# Side chains at the interface of a minibinder and an SCP2 domain

The target was an SCP2 domain-containing protein from Chloroflexota.

Target sequence: MATREELREALADYVKRGQANERVRRTLKNWNCVMHLQAEDVPGASFTMTITDGELGEIQDGLVGDAADLIIRGNSEDLANIFWGDENPASNYMQGAIKVQGSQDDVMRLDAMAMFIFLDR

Starting binder sequence: SARKRVRKAFREVVDKIYKVYEENKEKLKTVDDMELYAMFRLVKAAEEVLFKFADKVSEDVIKDIAKKSFEKALRELERLIAQ

All structures were computed, and every binding outcome was a prediction drawn from them rather than a measurement.

## Helix 2 and the end of helix 1

In round 1, the binder carrying Y37T was predicted to bind far worse than the starting design, the first incumbent. On binder helix 2, Tyr37 had rested against target Met108, Asp111, Ala112 and Met115 and hydrogen-bonded to Asp111. The variant had no reliable placement, probably because threonine was too short to span this largely nonpolar patch.

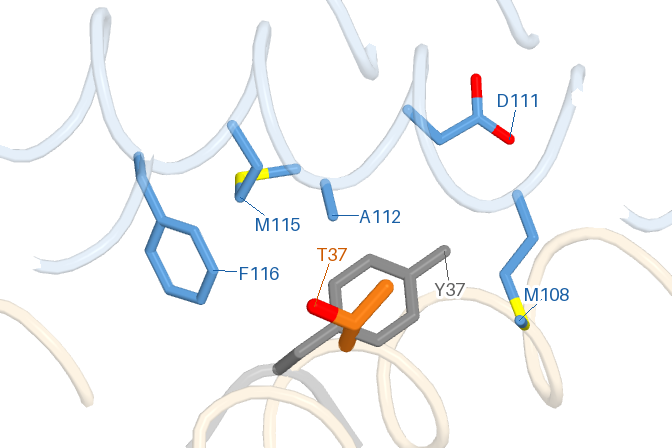
Y37T beside target Met108, Asp111, Ala112 and Met115, with the old side chain gray, the new one orange and target residues blue. Each close-up shows one of several predicted models, with close polar atoms joined by dashes; only those that persist from model to model count as bonds in the text.

Under E48D, in round 2, predicted affinity fell steeply. Glu48, on helix 2, had only grazed target Gln95, yet shortening it with the charge intact left no convincing complex. So slight a contact did not explain the loss.

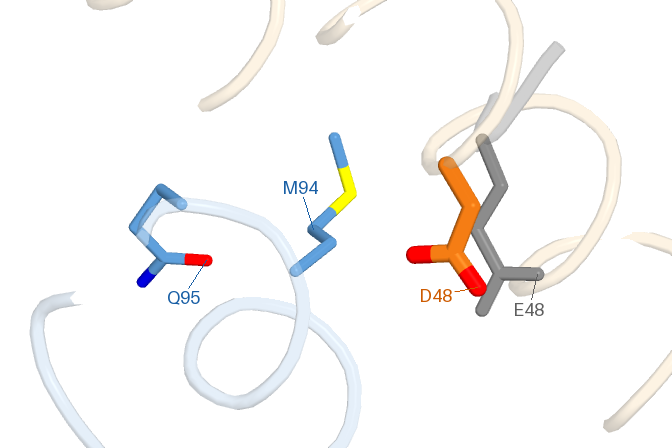
E48D near target Met94 and Gln95.

As a result of K29Y and F51T, in round 3, computed affinity decreased sharply. Lys29, ending binder helix 1, had made a backbone hydrogen bond to target Arg23, while Phe51 on helix 2 had no lasting partner. The variant's placement was uncertain, and the two effects could not be separated.

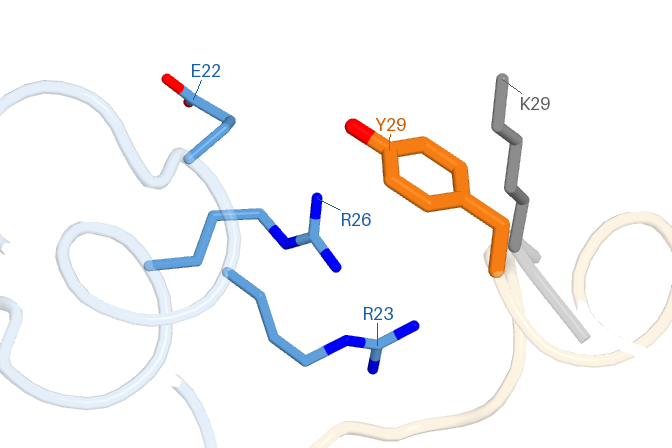
K29Y near target Glu22, Arg23 and Arg26.

By the model's reckoning, the F51K variant of round 4 was a much weaker binder than the incumbent. It found no dependable position, although Phe51 had no steady target contact to lose. The ring may instead have supported the binder's own fold, a job poorly suited to charged lysine.

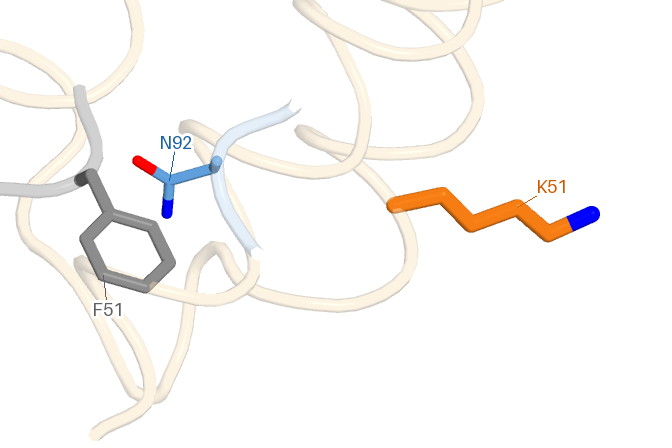
F51K overlaid on the earlier pose, near target Asn92.

Carrying K44M with F51K, the round 5 binder was severely impaired in predicted binding. Lys44 on helix 2 had lain against target Ala90 and Ser91, and no credible complex remained. Since F51K had been damaging alone, this showed only that uncharged methionine did not rescue it.

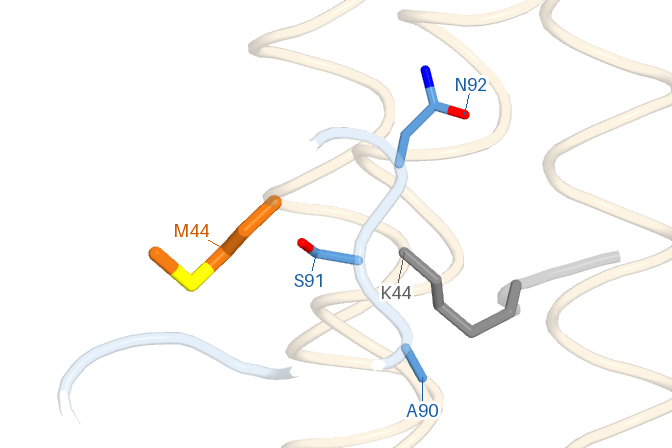
K44M overlaid on the earlier pose, near target Ala90, Ser91 and Asn92.

Under F51P, in round 6, modelled affinity dropped far below the incumbent's, with no clear binding mode. Proline lacks the backbone amide hydrogen that a helix uses, but lysine had also fared badly, so losing the phenyl ring may have been the shared problem.

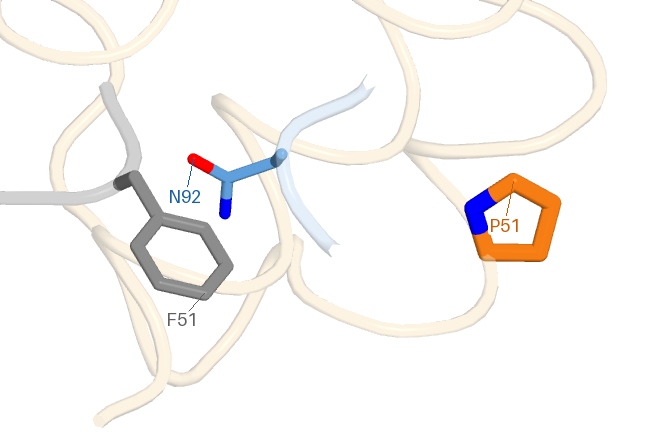
F51P overlaid on the earlier pose, near target Asn92.

## Around the binder's connecting loop

As a result of D33T, in round 7, predicted affinity decreased greatly. Asp33, at the start of helix 2, had formed salt bridges with target Arg23 and Arg26 and touched Phe116. Neutral threonine could not balance the two arginines, which plausibly explained why the variant lacked a well-defined position.

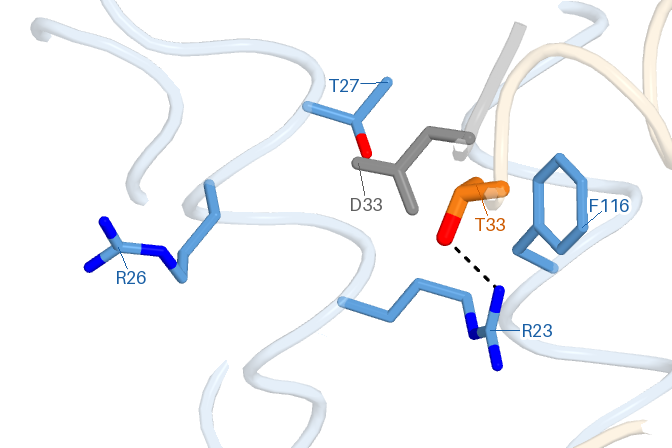
D33T beside target Arg23, Arg26 and Phe116.

The model rated the round 8 variant, R7G with K29W, a far weaker binder. Trp29 kept the backbone bond to target Arg23, added one to Arg26 and leaned on target Glu22 and Arg23. Binder Tyr18 and Tyr21 also gained contacts, but Leu36 left target Arg23 and binder Arg41 lost its salt bridge to Asp111. Position 7 had no steady partner before or after, though glycine may have loosened helix 1. New contacts evidently did not guarantee a better design.

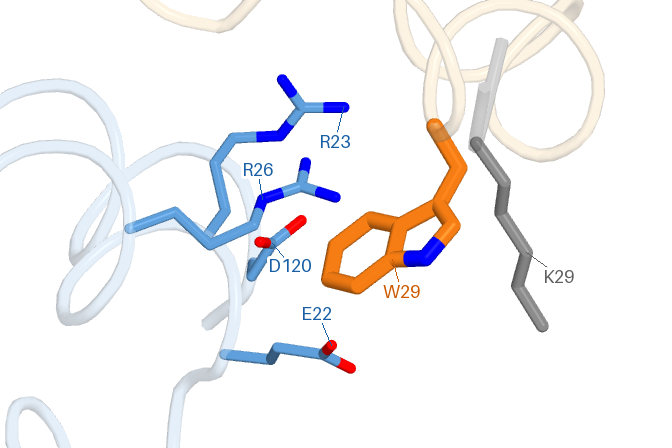
K29W with target Glu22, Arg23, Arg26 and Asp120.

Carrying D32H and K44E, the round 9 binder was about unchanged in predicted binding, and the incumbent stayed. In the loop, Asp32 had merely brushed target Arg23, whereas His32 lay against target Thr27 and Lys29 and hydrogen-bonded to their backbone. Binder position 44, its charge reversed, lost target Ala90 and Ser91. The binder sat differently, so gains and losses may have balanced in another arrangement.

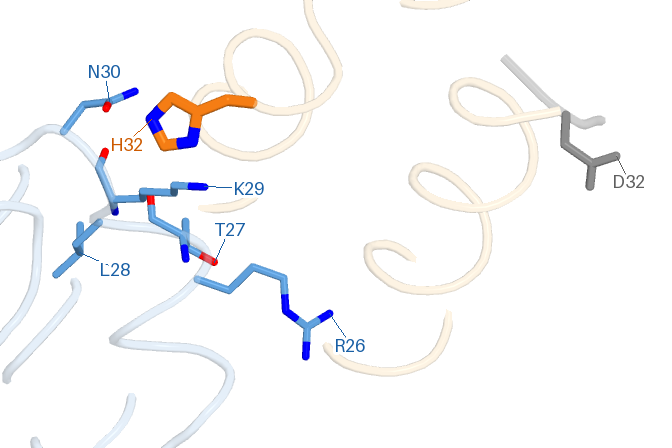
D32H near target Thr27 and Lys29, with the old binder overlaid on the new pose.

## The nonpolar patch and its charged borders

Under F40Y, in round 10, computed affinity held roughly steady, and the substitution was not kept. Phe40 on helix 2 had covered target Met115 and Leu119. Tyr40 retained only Met115, while binder Arg7 picked up target Ser91. With the ring preserved, a hydroxyl seemed tolerable.

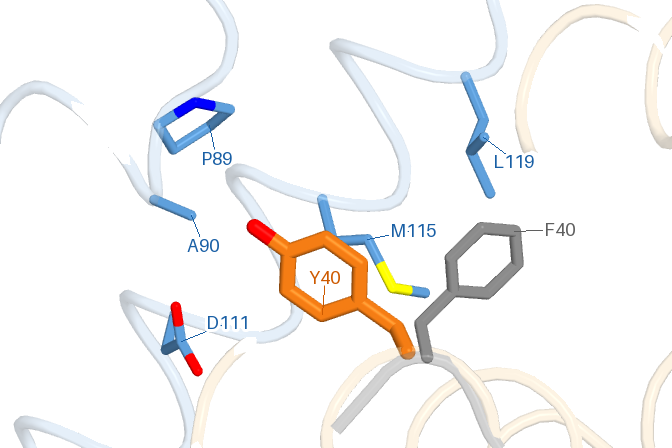
F40Y beside target Met115 and Leu119.

As a result of L36F and E47R, both on helix 2, expected affinity decreased steeply in round 11. Leu36 had nestled among target Arg23, Phe116 and Leu119, while Glu47 had no regular partner. The variant could not be placed reliably. A rigid ring may have crowded the site, but the charge reversal could also have contributed.

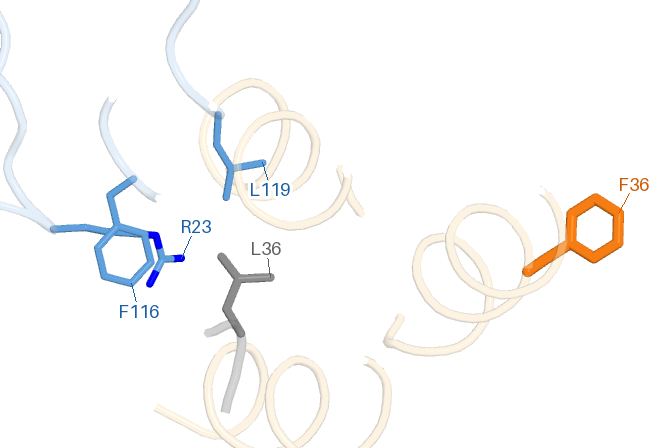
L36F overlaid on the earlier pose, beside target Arg23, Phe116 and Leu119.

By the model's reckoning, the D32K and D33N variant of round 12 bound much more weakly, with no settled position. Two binder acids near target Arg23 had become a base and a neutral amide. This fitted a need for negative charge at position 33, although Lys32 might itself have repelled the arginine.

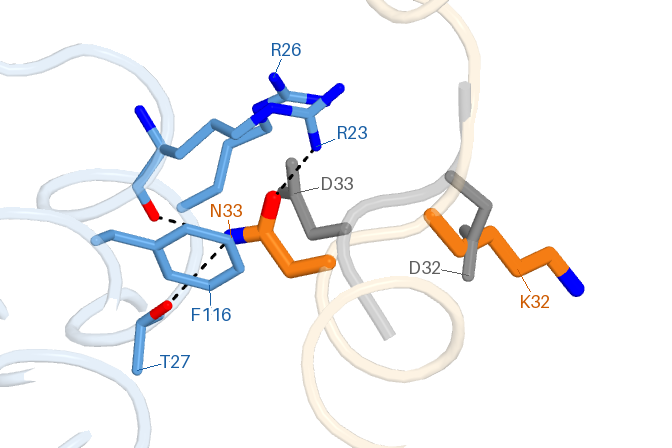
D32K and D33N near target Arg23, Arg26 and Phe116.

Carrying R11K and E47T, the round 13 binder was greatly impaired in predicted binding. Arg11 on helix 1 had formed a salt bridge with target Glu87, while Glu47 had no lasting contact. No trustworthy complex emerged. Lysine kept the charge without arginine's broad hydrogen-bonding group, but neither substitution was tested alone.

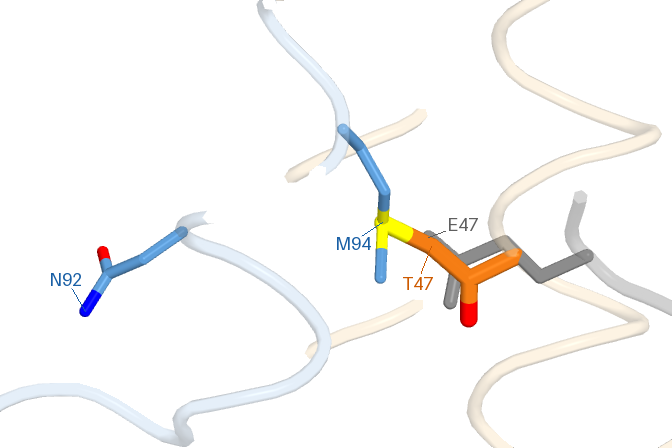
E47T near target Asn92 and Met94.

Under F40V, in round 14, modelled affinity went down sharply, and the binder's placement became uncertain. Valine was probably too short to reach target Met115 and Leu119 as Phe40 had. Given the tolerance of tyrosine, nonpolar character alone seemed insufficient.

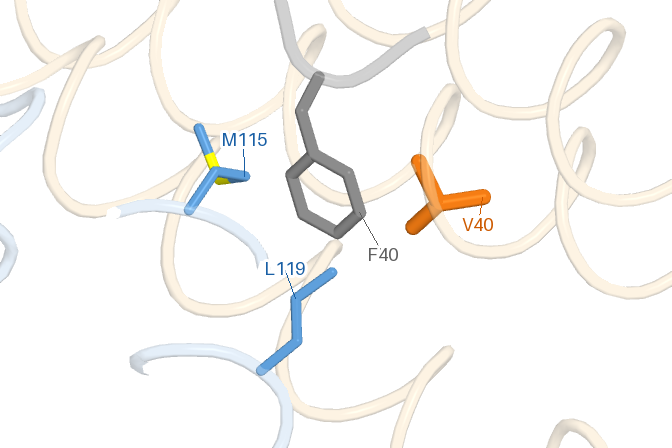
F40V overlaid on the earlier pose, beside target Met115 and Leu119.

As a result of K29Y alone, in round 15, predicted affinity decreased heavily and no clear complex formed. This substitution was thus damaging even without F51T. Lys29's bond to target Arg23 had used the backbone, which tyrosine shares, so that contact offered no explanation.

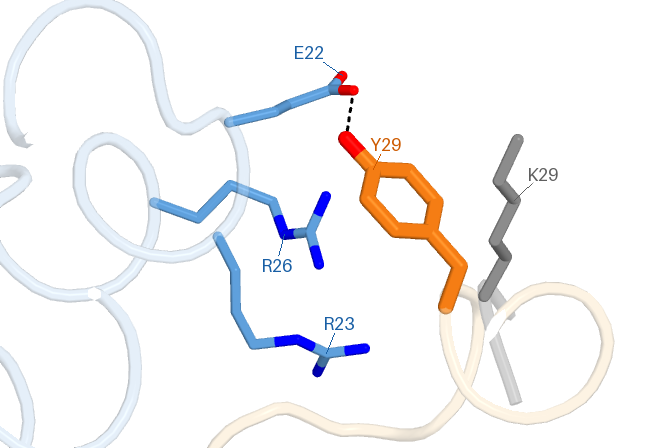
K29Y beside target Glu22, Arg23 and Arg26.

By the model's reckoning, the F40W variant of round 16 was a stronger binder, and it became the incumbent. Trp40 kept target Met115 and Leu119 and also reached Phe118. Binder Tyr18 gained a hydrogen bond to the backbone of target Arg121, and binder Glu47 met target Ser91. The series suggested that this patch rewarded broad aromatic surface: valine offered none, phenylalanine and tyrosine similar amounts, and tryptophan the most.

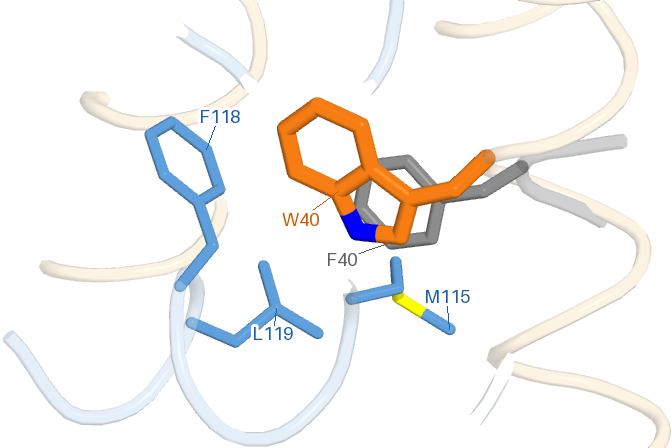
F40W beside target Met115, Phe118 and Leu119.

Carrying L36V on top of F40W, the round 17 binder was badly impaired in predicted binding. Leu36 had touched target Arg23, Phe116 and Leu119, but Val36 held no steady contact and the binder lay differently. A shorter, beta-branched side chain apparently could not fill the same space.

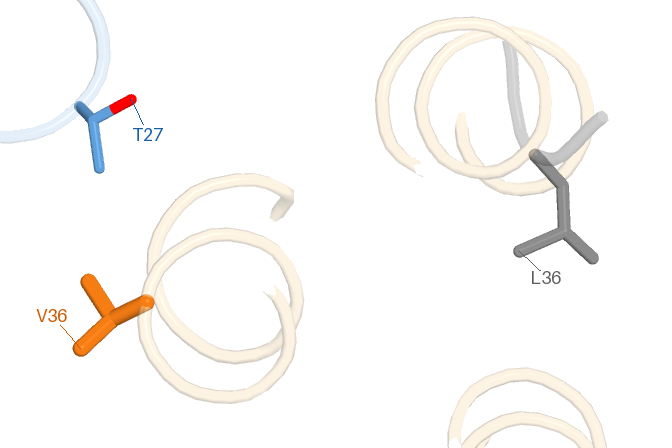
L36V near target Thr27, with the old binder overlaid on the new pose.

## Helix 1 and its neighbours on helix 2

Under V14K and E22R, both on helix 1, predicted affinity went up in round 18, and the pair joined F40W in the incumbent. Val14 had touched target Asn88 and Phe118. Lys14 kept only Phe118, perhaps through its aliphatic stem, and binder position 22 had no steady partner in either form.

The binder also shifted. Its Arg11 met target Asp86 but approached the like-charged Arg121, Leu36 traded target Leu119 for Met115, Trp40 lost Leu119, and Lys44 lost target Ala90. These mixed changes did not clearly explain the gain, and neither substitution could be credited alone.

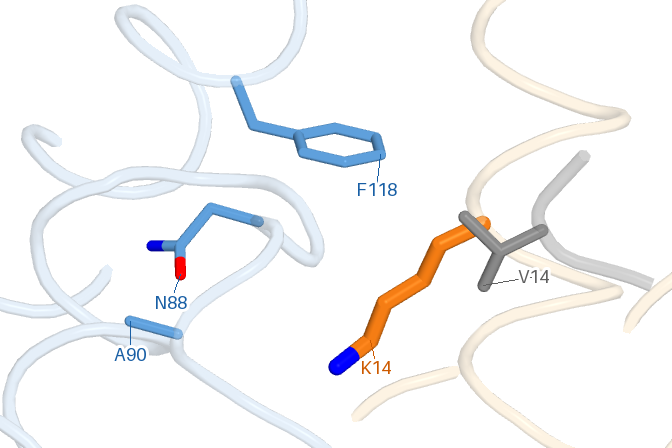
V14K near target Asn88, Ala90 and Phe118.

As a result of R7S and L36Q, in round 19, computed affinity decreased greatly, and the incumbent stayed. Binder Arg7 had rested on target Met94, and Leu36 on target Arg23, Met115 and Phe116. The variant had no reliable position. Polar glutamine probably suited this mostly nonpolar site poorly, though shortening Arg7 may also have mattered.

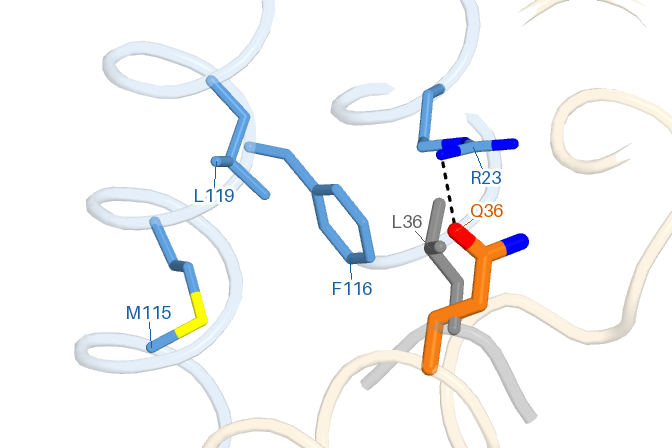
L36Q beside target Arg23, Met115, Phe116 and Leu119.

## The interface as a whole

The best design carried V14K, E22R and F40W. It was predicted to bind better than the start, with moderate confidence in its modelled interface.

Final binder sequence: SARKRVRKAFREVKDKIYKVYRENKEKLKTVDDMELYAMWRLVKAAEEVLFKFADKVSEDVIKDIAKKSFEKALRELERLIAQ

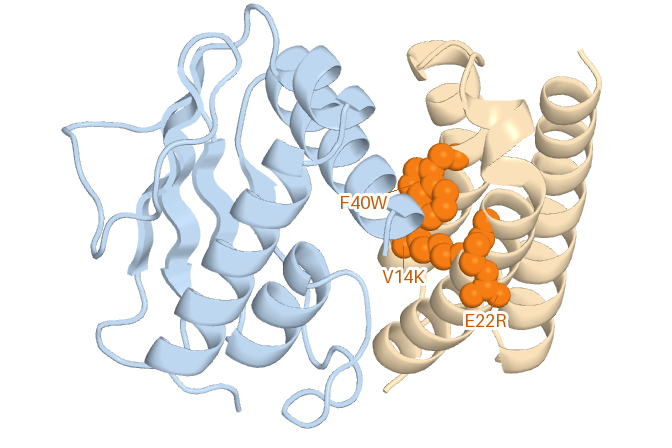
The final complex, with the target pale blue, the binder pale orange and the side chains changed by V14K, E22R and F40W as orange spheres.

The predictions favored a nonpolar core on binder helix 2: tryptophan at 40 against target Met115 and Phe118, leucine at 36 against Met115 and Phe116, and tyrosine at 37 covering Met108 and Ala112 while bonding to Asp111. Complementary charges bordered that core, notably binder Asp33 facing target Arg23 and Arg26. Binder Arg41 and Lys44 also paired with target Asp111, Lys25 with target Asp120, and Asp15 with target Arg121, though these bridges were not individually tested. On helix 1, Tyr18 and Tyr21 covered target Leu119, and Lys14 and Arg22 were favored as a pair.

The predictions argued against smaller side chains at binder positions 36, 37 and 40, loss of charge at 33, and aromatics at 29. They also disfavored shortening Glu48 or replacing Phe51, although both had initially made little contact with the target.